# Nanobody substitutions against bacterial ribosomal protein uS15

Arginine is the signature residue of this site on uS15, a protein of the small subunit of the bacterial ribosome. It recurs across a largely helical surface, interspersed with leucine, isoleucine and valine. The binder is a 117-residue nanobody (VHH).

Target sequence: MALEKEEKSQIINNYQLHETDTGSPEVQVALLTERINQLIEHLRVHIHDHHSRRGLLKLVGRRRRLLNYLQSKDRERYRKVINSLGLRR

Starting nanobody: QVQLAESGGGLVQPGGSLRLSCSASGGISDILEMGWYRQAPGKQRELVASIINLSRPLTNYADSVKGRFTISRDNVEKRVYLEMNNLKPEDTAVYYCNAEDDEDNYWGQGTQVTVSS

The two are predicted to dock like this:
Amino acid sequence: MALEKEEKSQIINNYQLHETDTGSPEVQVALLTERINQLIEHLRVHIHDHHSRRGLLKLVGRRRRLLNYLQSKDRERYRKVINSLGLRR
Amino acid sequence: QVQLAESGGGLVQPGGSLRLSCSASGGISDILEMGWYRQAPGKQRELVASIINLSRPLTNYADSVKGRFTISRDNVEKRVYLEMNNLKPEDTAVYYCNAEDDEDNYWGQGTQVTVSS
């Protein structure tokens, strides 16, 4: 499932470093996390949806790479986003 | 580069149990999903069970094995297990370990499970 336009705008507002920041690692991770959570819930009901399963793996991989990048660049920003999203890993 | 090694197959009587194990090696820090498929003679390879190890693991089971098989994963050692209980003759197949990252799909060489009286 894709995010609704309103949901996407809320996530961008919550994780912006400033009003023009729609592409920061934090914003991208937050958007990916919401999409990942929606796909997980979809797949709990639609367990044979191979297309959505592949999509989930792609999003998880992308989020992992962004988090690794953020951790290497700024550990405090990394910790803040991990805590805010409940990722704890 | 990723290599998968299965173990635990064998011959058992109906109603018996087996535990399959699969370890992954070689550049595997990005493996996101692991699981088991099986292929009986003359049939297509089919999913048995899979697990995506996120903070909330997502498991998937074929209907024919629900309640009898359990998949689990040890991410520290990159190992996946399949506990198979109450085995039936129709479970006879070669069981393949599978691993996926977001780009590629990796397969083991398979381990034979035979359920026969």

All structures and changes in binding described here are computed, and none has been measured. Numbering is sequential along each chain and follows no antibody scheme. Each mutant carries one substitution in the nanobody and is compared with the incumbent, the best design up to that point.

## Leu32Pro

Leu32Pro, in CDR1, is predicted to strengthen the interaction with the target. The leucine rests against target Leu57 and Val60, whereas proline retains only Leu57. Elsewhere, binder Leu54 reaches target Leu56 and binder Glu103 pairs with target Arg65, while binder Asp102 loses a backbone hydrogen bond to target Lys58. The benefit may therefore be indirect, arising from how the loops settle. Pro32 is carried forward.

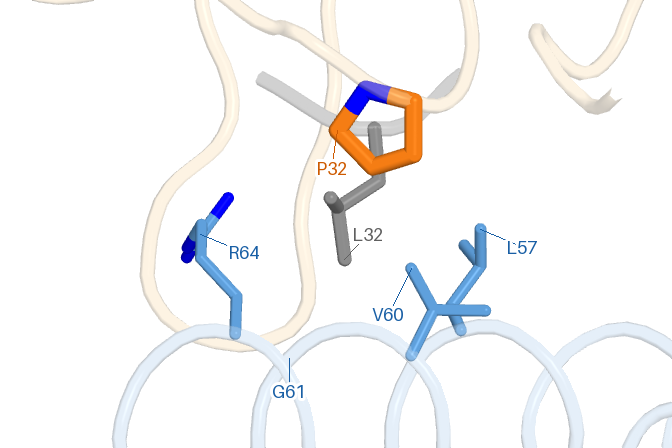
Leu32Pro beside target Leu57 and Val60, with the old side chain in gray, the new one in orange and target residues in blue. Only one of the repeated predictions is pictured each time, with dashes for its possible hydrogen bonds; the text follows the consensus of the predictions, so the two can differ.

## Asp102Gln

The binder bearing Asp102Gln is expected to engage the target less tightly than the incumbent. This CDR3 aspartate forms a salt bridge with target Arg65, lies against target Lys58 and hydrogen-bonds through its backbone to target Arg54. The glutamine cannot be placed reliably, so its contacts are unknown. Removing a negative charge from such basic surroundings is a plausible cause, and Asp102 stays.

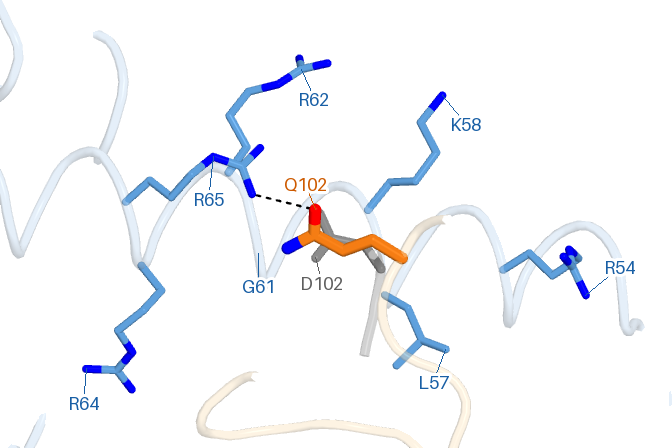
Asp102Gln with target Arg54, Lys58 and Arg65.

## Ser55Glu

With Ser55Glu, in CDR2, modelled binding rises. The serine makes no lasting contact, but glutamate forms a salt bridge with target Arg63 and leans on target Leu87. Its length and charge appear to bring an unused part of the site within reach. Binder Asp30 and Asp102 also gain salt bridges, to target Arg88 and Arg64 respectively. This mutant becomes the incumbent.

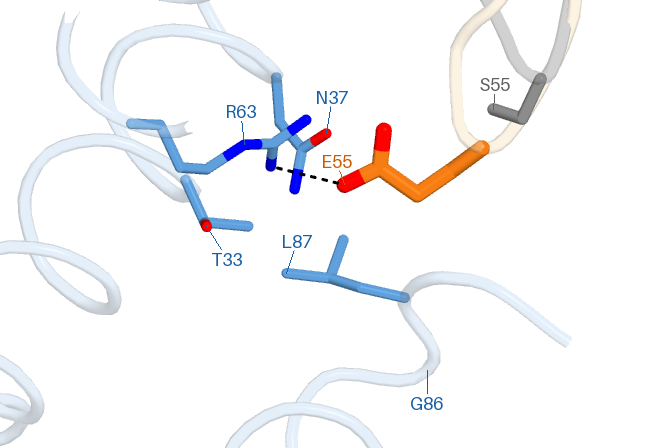
Ser55Glu with target Arg63, Gly86 and Leu87.

## Asn53His

Asn53His leaves the predicted interaction essentially unchanged. Neither side chain at this CDR2 position touches the target consistently, which probably explains the indifference. Binder Asp30 exchanges its salt bridge to target Arg88 for packing against target Arg64, with no evident net effect. Asn53 is retained.

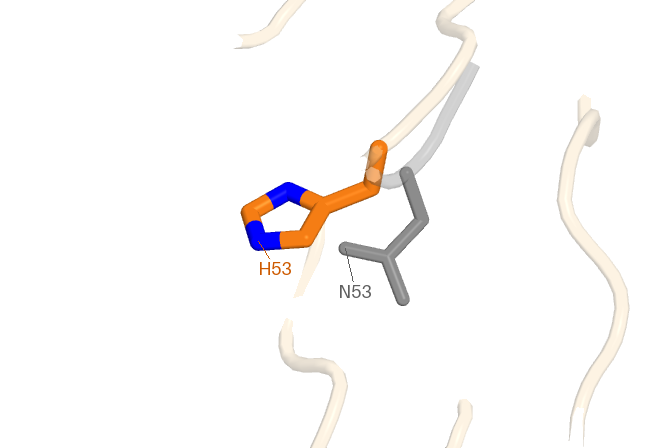
Asn53His, with no target residue close enough to be drawn.

## Leu58Pro

The Leu58Pro mutant is predicted to bind far less tightly than the incumbent. The CDR2 leucine sits against target Leu43 and Arg44, and no dependable arrangement emerges for its replacement. Proline offers less nonpolar reach, lacks an amide hydrogen and restricts the backbone, here directly after another proline. Any of these could contribute. The substitution is not kept.

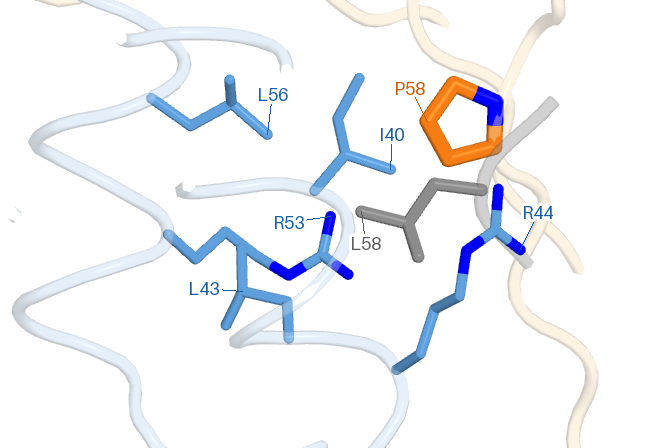
Leu58Pro with target Ile40, Leu43 and Arg44.

## Ile52Tyr

On introducing Ile52Tyr in CDR2, computed binding improves. Isoleucine contacts target Arg53, whereas the larger tyrosine extends to target Leu56. Binder Arg56 now lies along target Asn37 and Ile40 and escapes its proximity to the like-charged target Arg44. Binder Glu100 gains a salt bridge to target Arg53, although binder Asp30 loses its link to target Arg88. The ring seems both to cover a hydrophobic spot and to seat the loop more favorably. Tyr52 joins the incumbent.

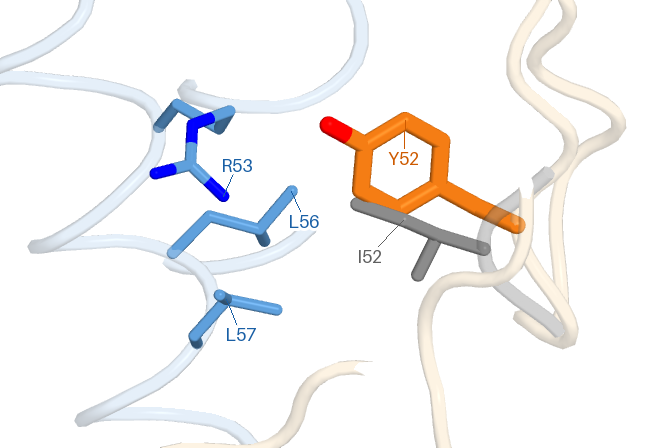
Ile52Tyr with target Arg53, Leu56 and Leu57.

## Glu55Thr

Glu55Thr is predicted to weaken the interaction greatly. Threonine gives up the salt bridge to target Arg63 and only grazes target Gly86, Leu87 and Arg88. The neighboring binder Leu54 also comes away from target Leu56 and Val60. Serine and threonine are both short and neutral, and both fare worse than glutamate, suggesting that this position needs reach, negative charge or both. Glu55 remains.

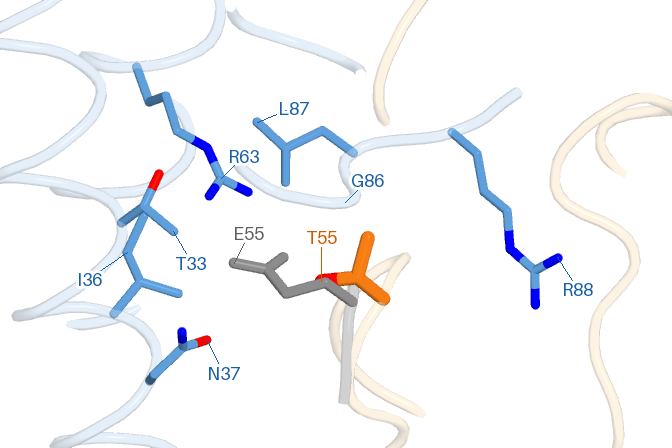
Glu55Thr with target Arg63, Gly86, Leu87 and Arg88.

## Tyr52Val

The binder bearing Tyr52Val is modelled as engaging the target much less tightly than the incumbent. Valine touches target Leu57 instead of Leu56, and binder Glu33 also meets target Leu57. Binder Leu54 loses target Leu56, while binder Arg56 leaves target Asn37 and Ile40 and again approaches target Arg44. Taken with the isoleucine result, this implies that a smaller, branched aliphatic group cannot support the loop as the ring does. Tyr52 is kept.

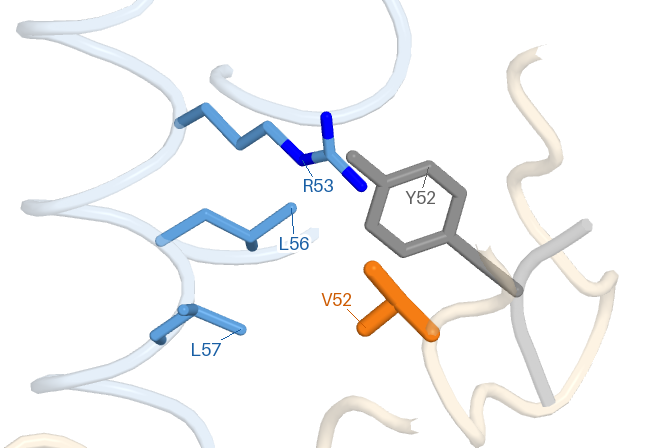
Tyr52Val with target Arg53, Leu56 and Leu57.

## Leu58Arg

With Leu58Arg, predicted binding drops. In the incumbent, the leucine nestles among target Ile40, Leu43 and Arg44. Arginine keeps Ile40 and forms a salt bridge with target Glu41, but it abandons Leu43 and brings positive charge close to Arg44. Binder Leu54 also loses target Leu56, and binder Arg56 loses target Asn37 and Ile40. The new ion pair apparently cannot offset the repulsion and poorer packing, so the incumbent stands.

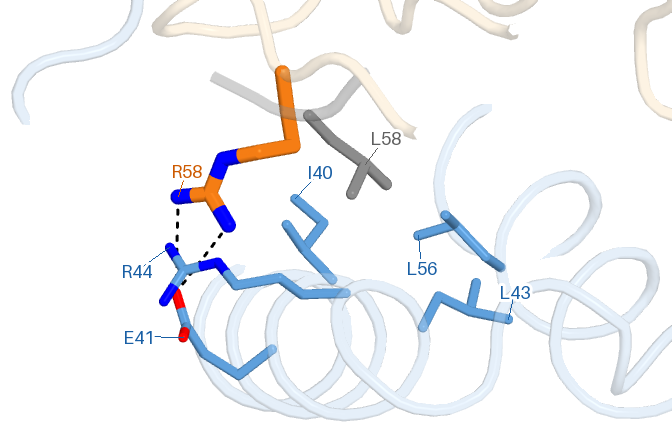
Leu58Arg with target Ile40, Glu41, Leu43 and Arg44.

## Leu58Thr

Leu58Thr weakens the computed interaction. Threonine still touches target Ile40 and Arg44 and hydrogen-bonds to the latter, but it falls short of target Leu43. Binder Glu33 gains packing against target Arg53, while binder Leu54, Arg56 and Pro57 lose contacts with target Leu56, Ile40 and Arg44 respectively. Since proline, arginine and threonine all fare worse, this patch seems to prefer a nonpolar side chain of leucine's reach. Leu58 stays.

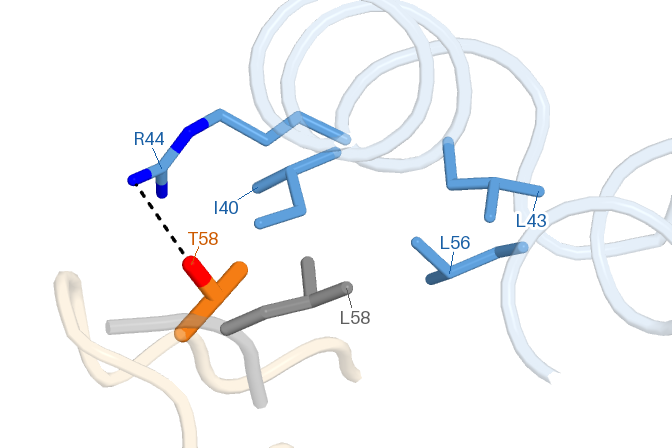
Leu58Thr with target Ile40, Leu43 and Arg44.

## Pro57Gln

The Pro57Gln mutant is expected to bind about as tightly as the incumbent. Both residues at this CDR2 position hydrogen-bond to target Arg44 through the backbone. Such a bond need not depend on the side chain, which likely accounts for the tolerance. Pro57 is left in place.

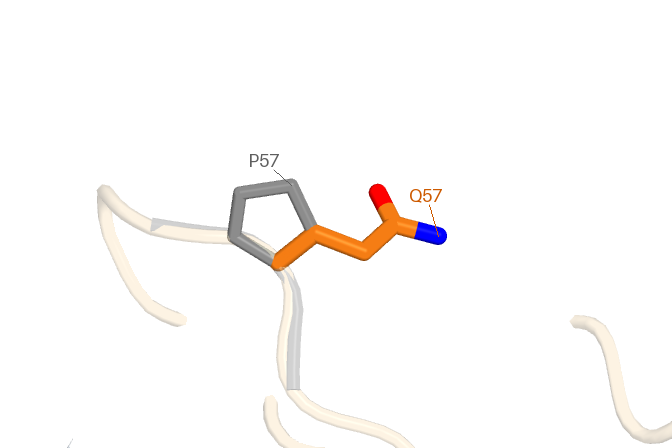
Pro57Gln, with no target residue near enough to be shown.

## Asp101Glu

With Asp101Glu, in CDR3, modelled binding falls. The aspartate only brushes target Leu57 and Arg64, whereas the longer glutamate forms a salt bridge with that arginine. However, binder Asp102 comes off target Lys58 and binder Glu103 loses its salt bridge to target Arg65. The added pairing may come at the expense of the rest of the loop. Asp101 is retained.

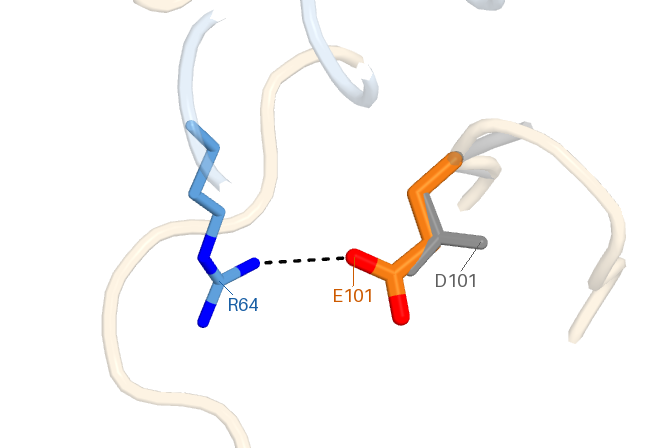
Asp101Glu with target Arg64.

## Glu33Tyr

Glu33Tyr, in CDR1, is predicted to strengthen the interaction. Glutamate forms a salt bridge with target Arg53, and tyrosine replaces it with packing against both Arg53 and target Leu57. Binder Tyr52 now meets target Arg53 too, binder Asp102 contacts target Gly61, and framework Leu47 reaches target His48, although binder Glu103 loses target Arg65. Aromatic rings can lie along an arginine while covering nearby nonpolar surface, which here seems worth more than the ion pair. Tyr33 is carried forward.

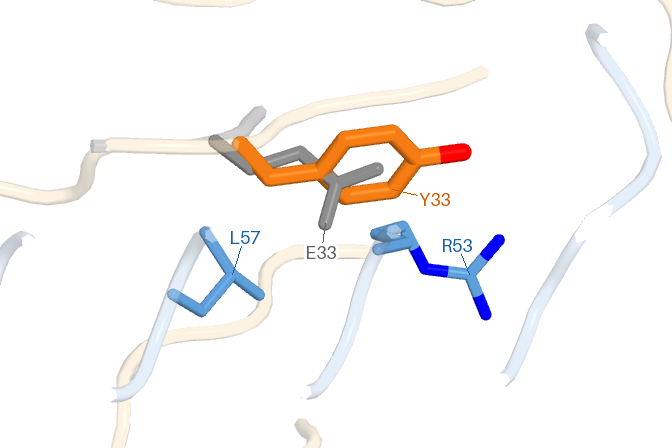
Glu33Tyr with target Arg53 and Leu57.

## Asp101Pro

The binder bearing Asp101Pro is predicted to engage the target less tightly than the incumbent. The aspartate now makes a backbone hydrogen bond to target Arg54, whereas proline has no persistent contact. Binder Glu100 loses its salt bridge to Arg54, and binder Asp102 loses its hydrogen bond to that residue and its contact with target Gly61. Binder Glu103 does gain packing against target Lys58. As with glutamate, the neighbors suffer, suggesting that Asp101 helps shape CDR3. It stays.

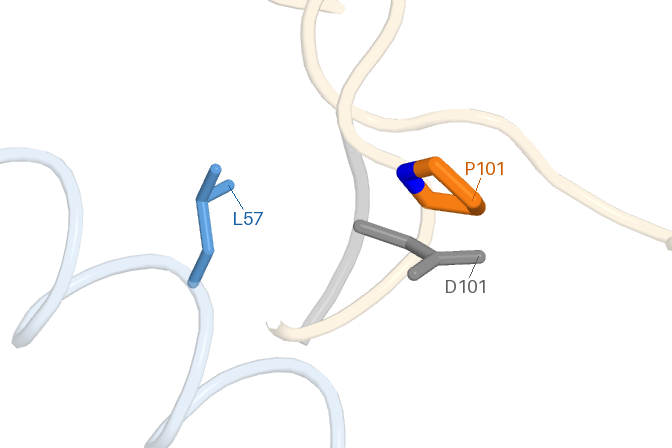
Asp101Pro with target Leu57.

## Pro32Asp

With Pro32Asp, computed binding holds about steady. Proline's contact with target Leu57 gives way to a salt bridge with target Arg64, and binder Leu54 loses target Leu56. The gain and losses may roughly cancel, so this position appears to accept quite different chemistries. Pro32 is kept.

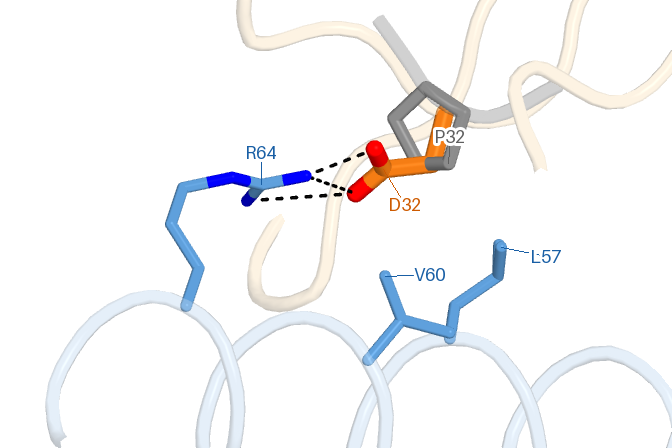
Pro32Asp with target Leu57, Val60 and Arg64.

## Leu54Phe

Leu54Phe, in CDR2, weakens the predicted interaction. Leucine and phenylalanine both rest on target Ile40, Leu56 and Val60, so the contacts do not explain the difference. The larger, flatter ring may simply fit this surface less well. Leu54 is retained.

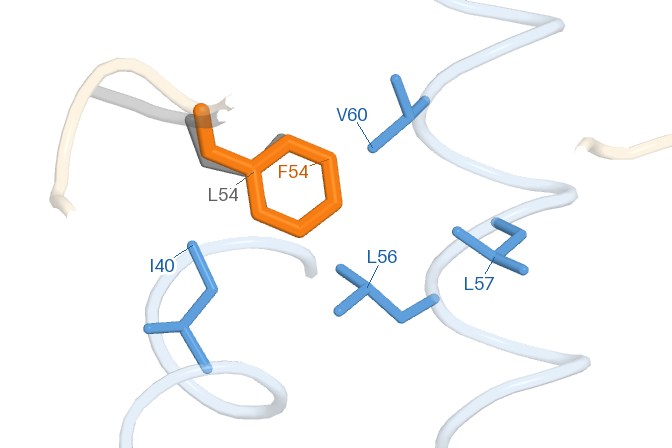
Leu54Phe with target Ile40, Leu56 and Val60.

## The resulting design

The best design overall is the Glu33Tyr mutant, which also carries Leu32Pro, Ile52Tyr and Ser55Glu. It is predicted to bind far better than the starting nanobody, and its interface is modelled with confidence.

Final nanobody: QVQLAESGGGLVQPGGSLRLSCSASGGISDIPYMGWYRQAPGKQRELVASIYNLERPLTNYADSVKGRFTISRDNVEKRVYLEMNNLKPEDTAVYYCNAEDDEDNYWGQGTQVTVSS

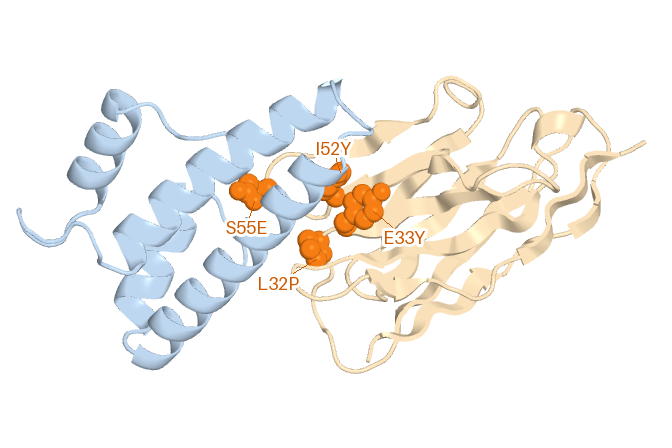
The whole final complex, with the target in pale blue, the binder in pale orange and the side chains that differ from the start as orange spheres.

## What the target wants from a binder

The predictions favor close packing over the target's hydrophobic residues, with acidic groups at the surrounding arginines. Binder position 54 suits leucine, against target Ile40, Leu56 and Val60, as does position 58, against target Ile40, Leu43 and Arg44. Tyrosine is favored at binder positions 33 and 52, which together cover target Arg53, Leu56 and Leu57.

Among the charged positions, the predictions favor binder Glu55 facing target Arg63, and binder Asp102 facing target Arg64 and Arg65, with binder Asp101 beside it. Binder Glu100 pairs with target Arg53 and Arg54, and binder Arg56 with target Glu41, though neither is tested by substitution. There is more latitude at binder positions 53 and 57, and at 32, where proline and aspartate fare alike.

In the binder, the predictions disfavor smaller aliphatic residues at 52, phenylalanine at 54, short neutral residues at 55, and proline, arginine or threonine at 58. They also disfavor glutamate or proline at 101 and glutamine at 102. Even on this arginine-rich surface, they do not favor adding a salt bridge at the cost of neighboring contacts.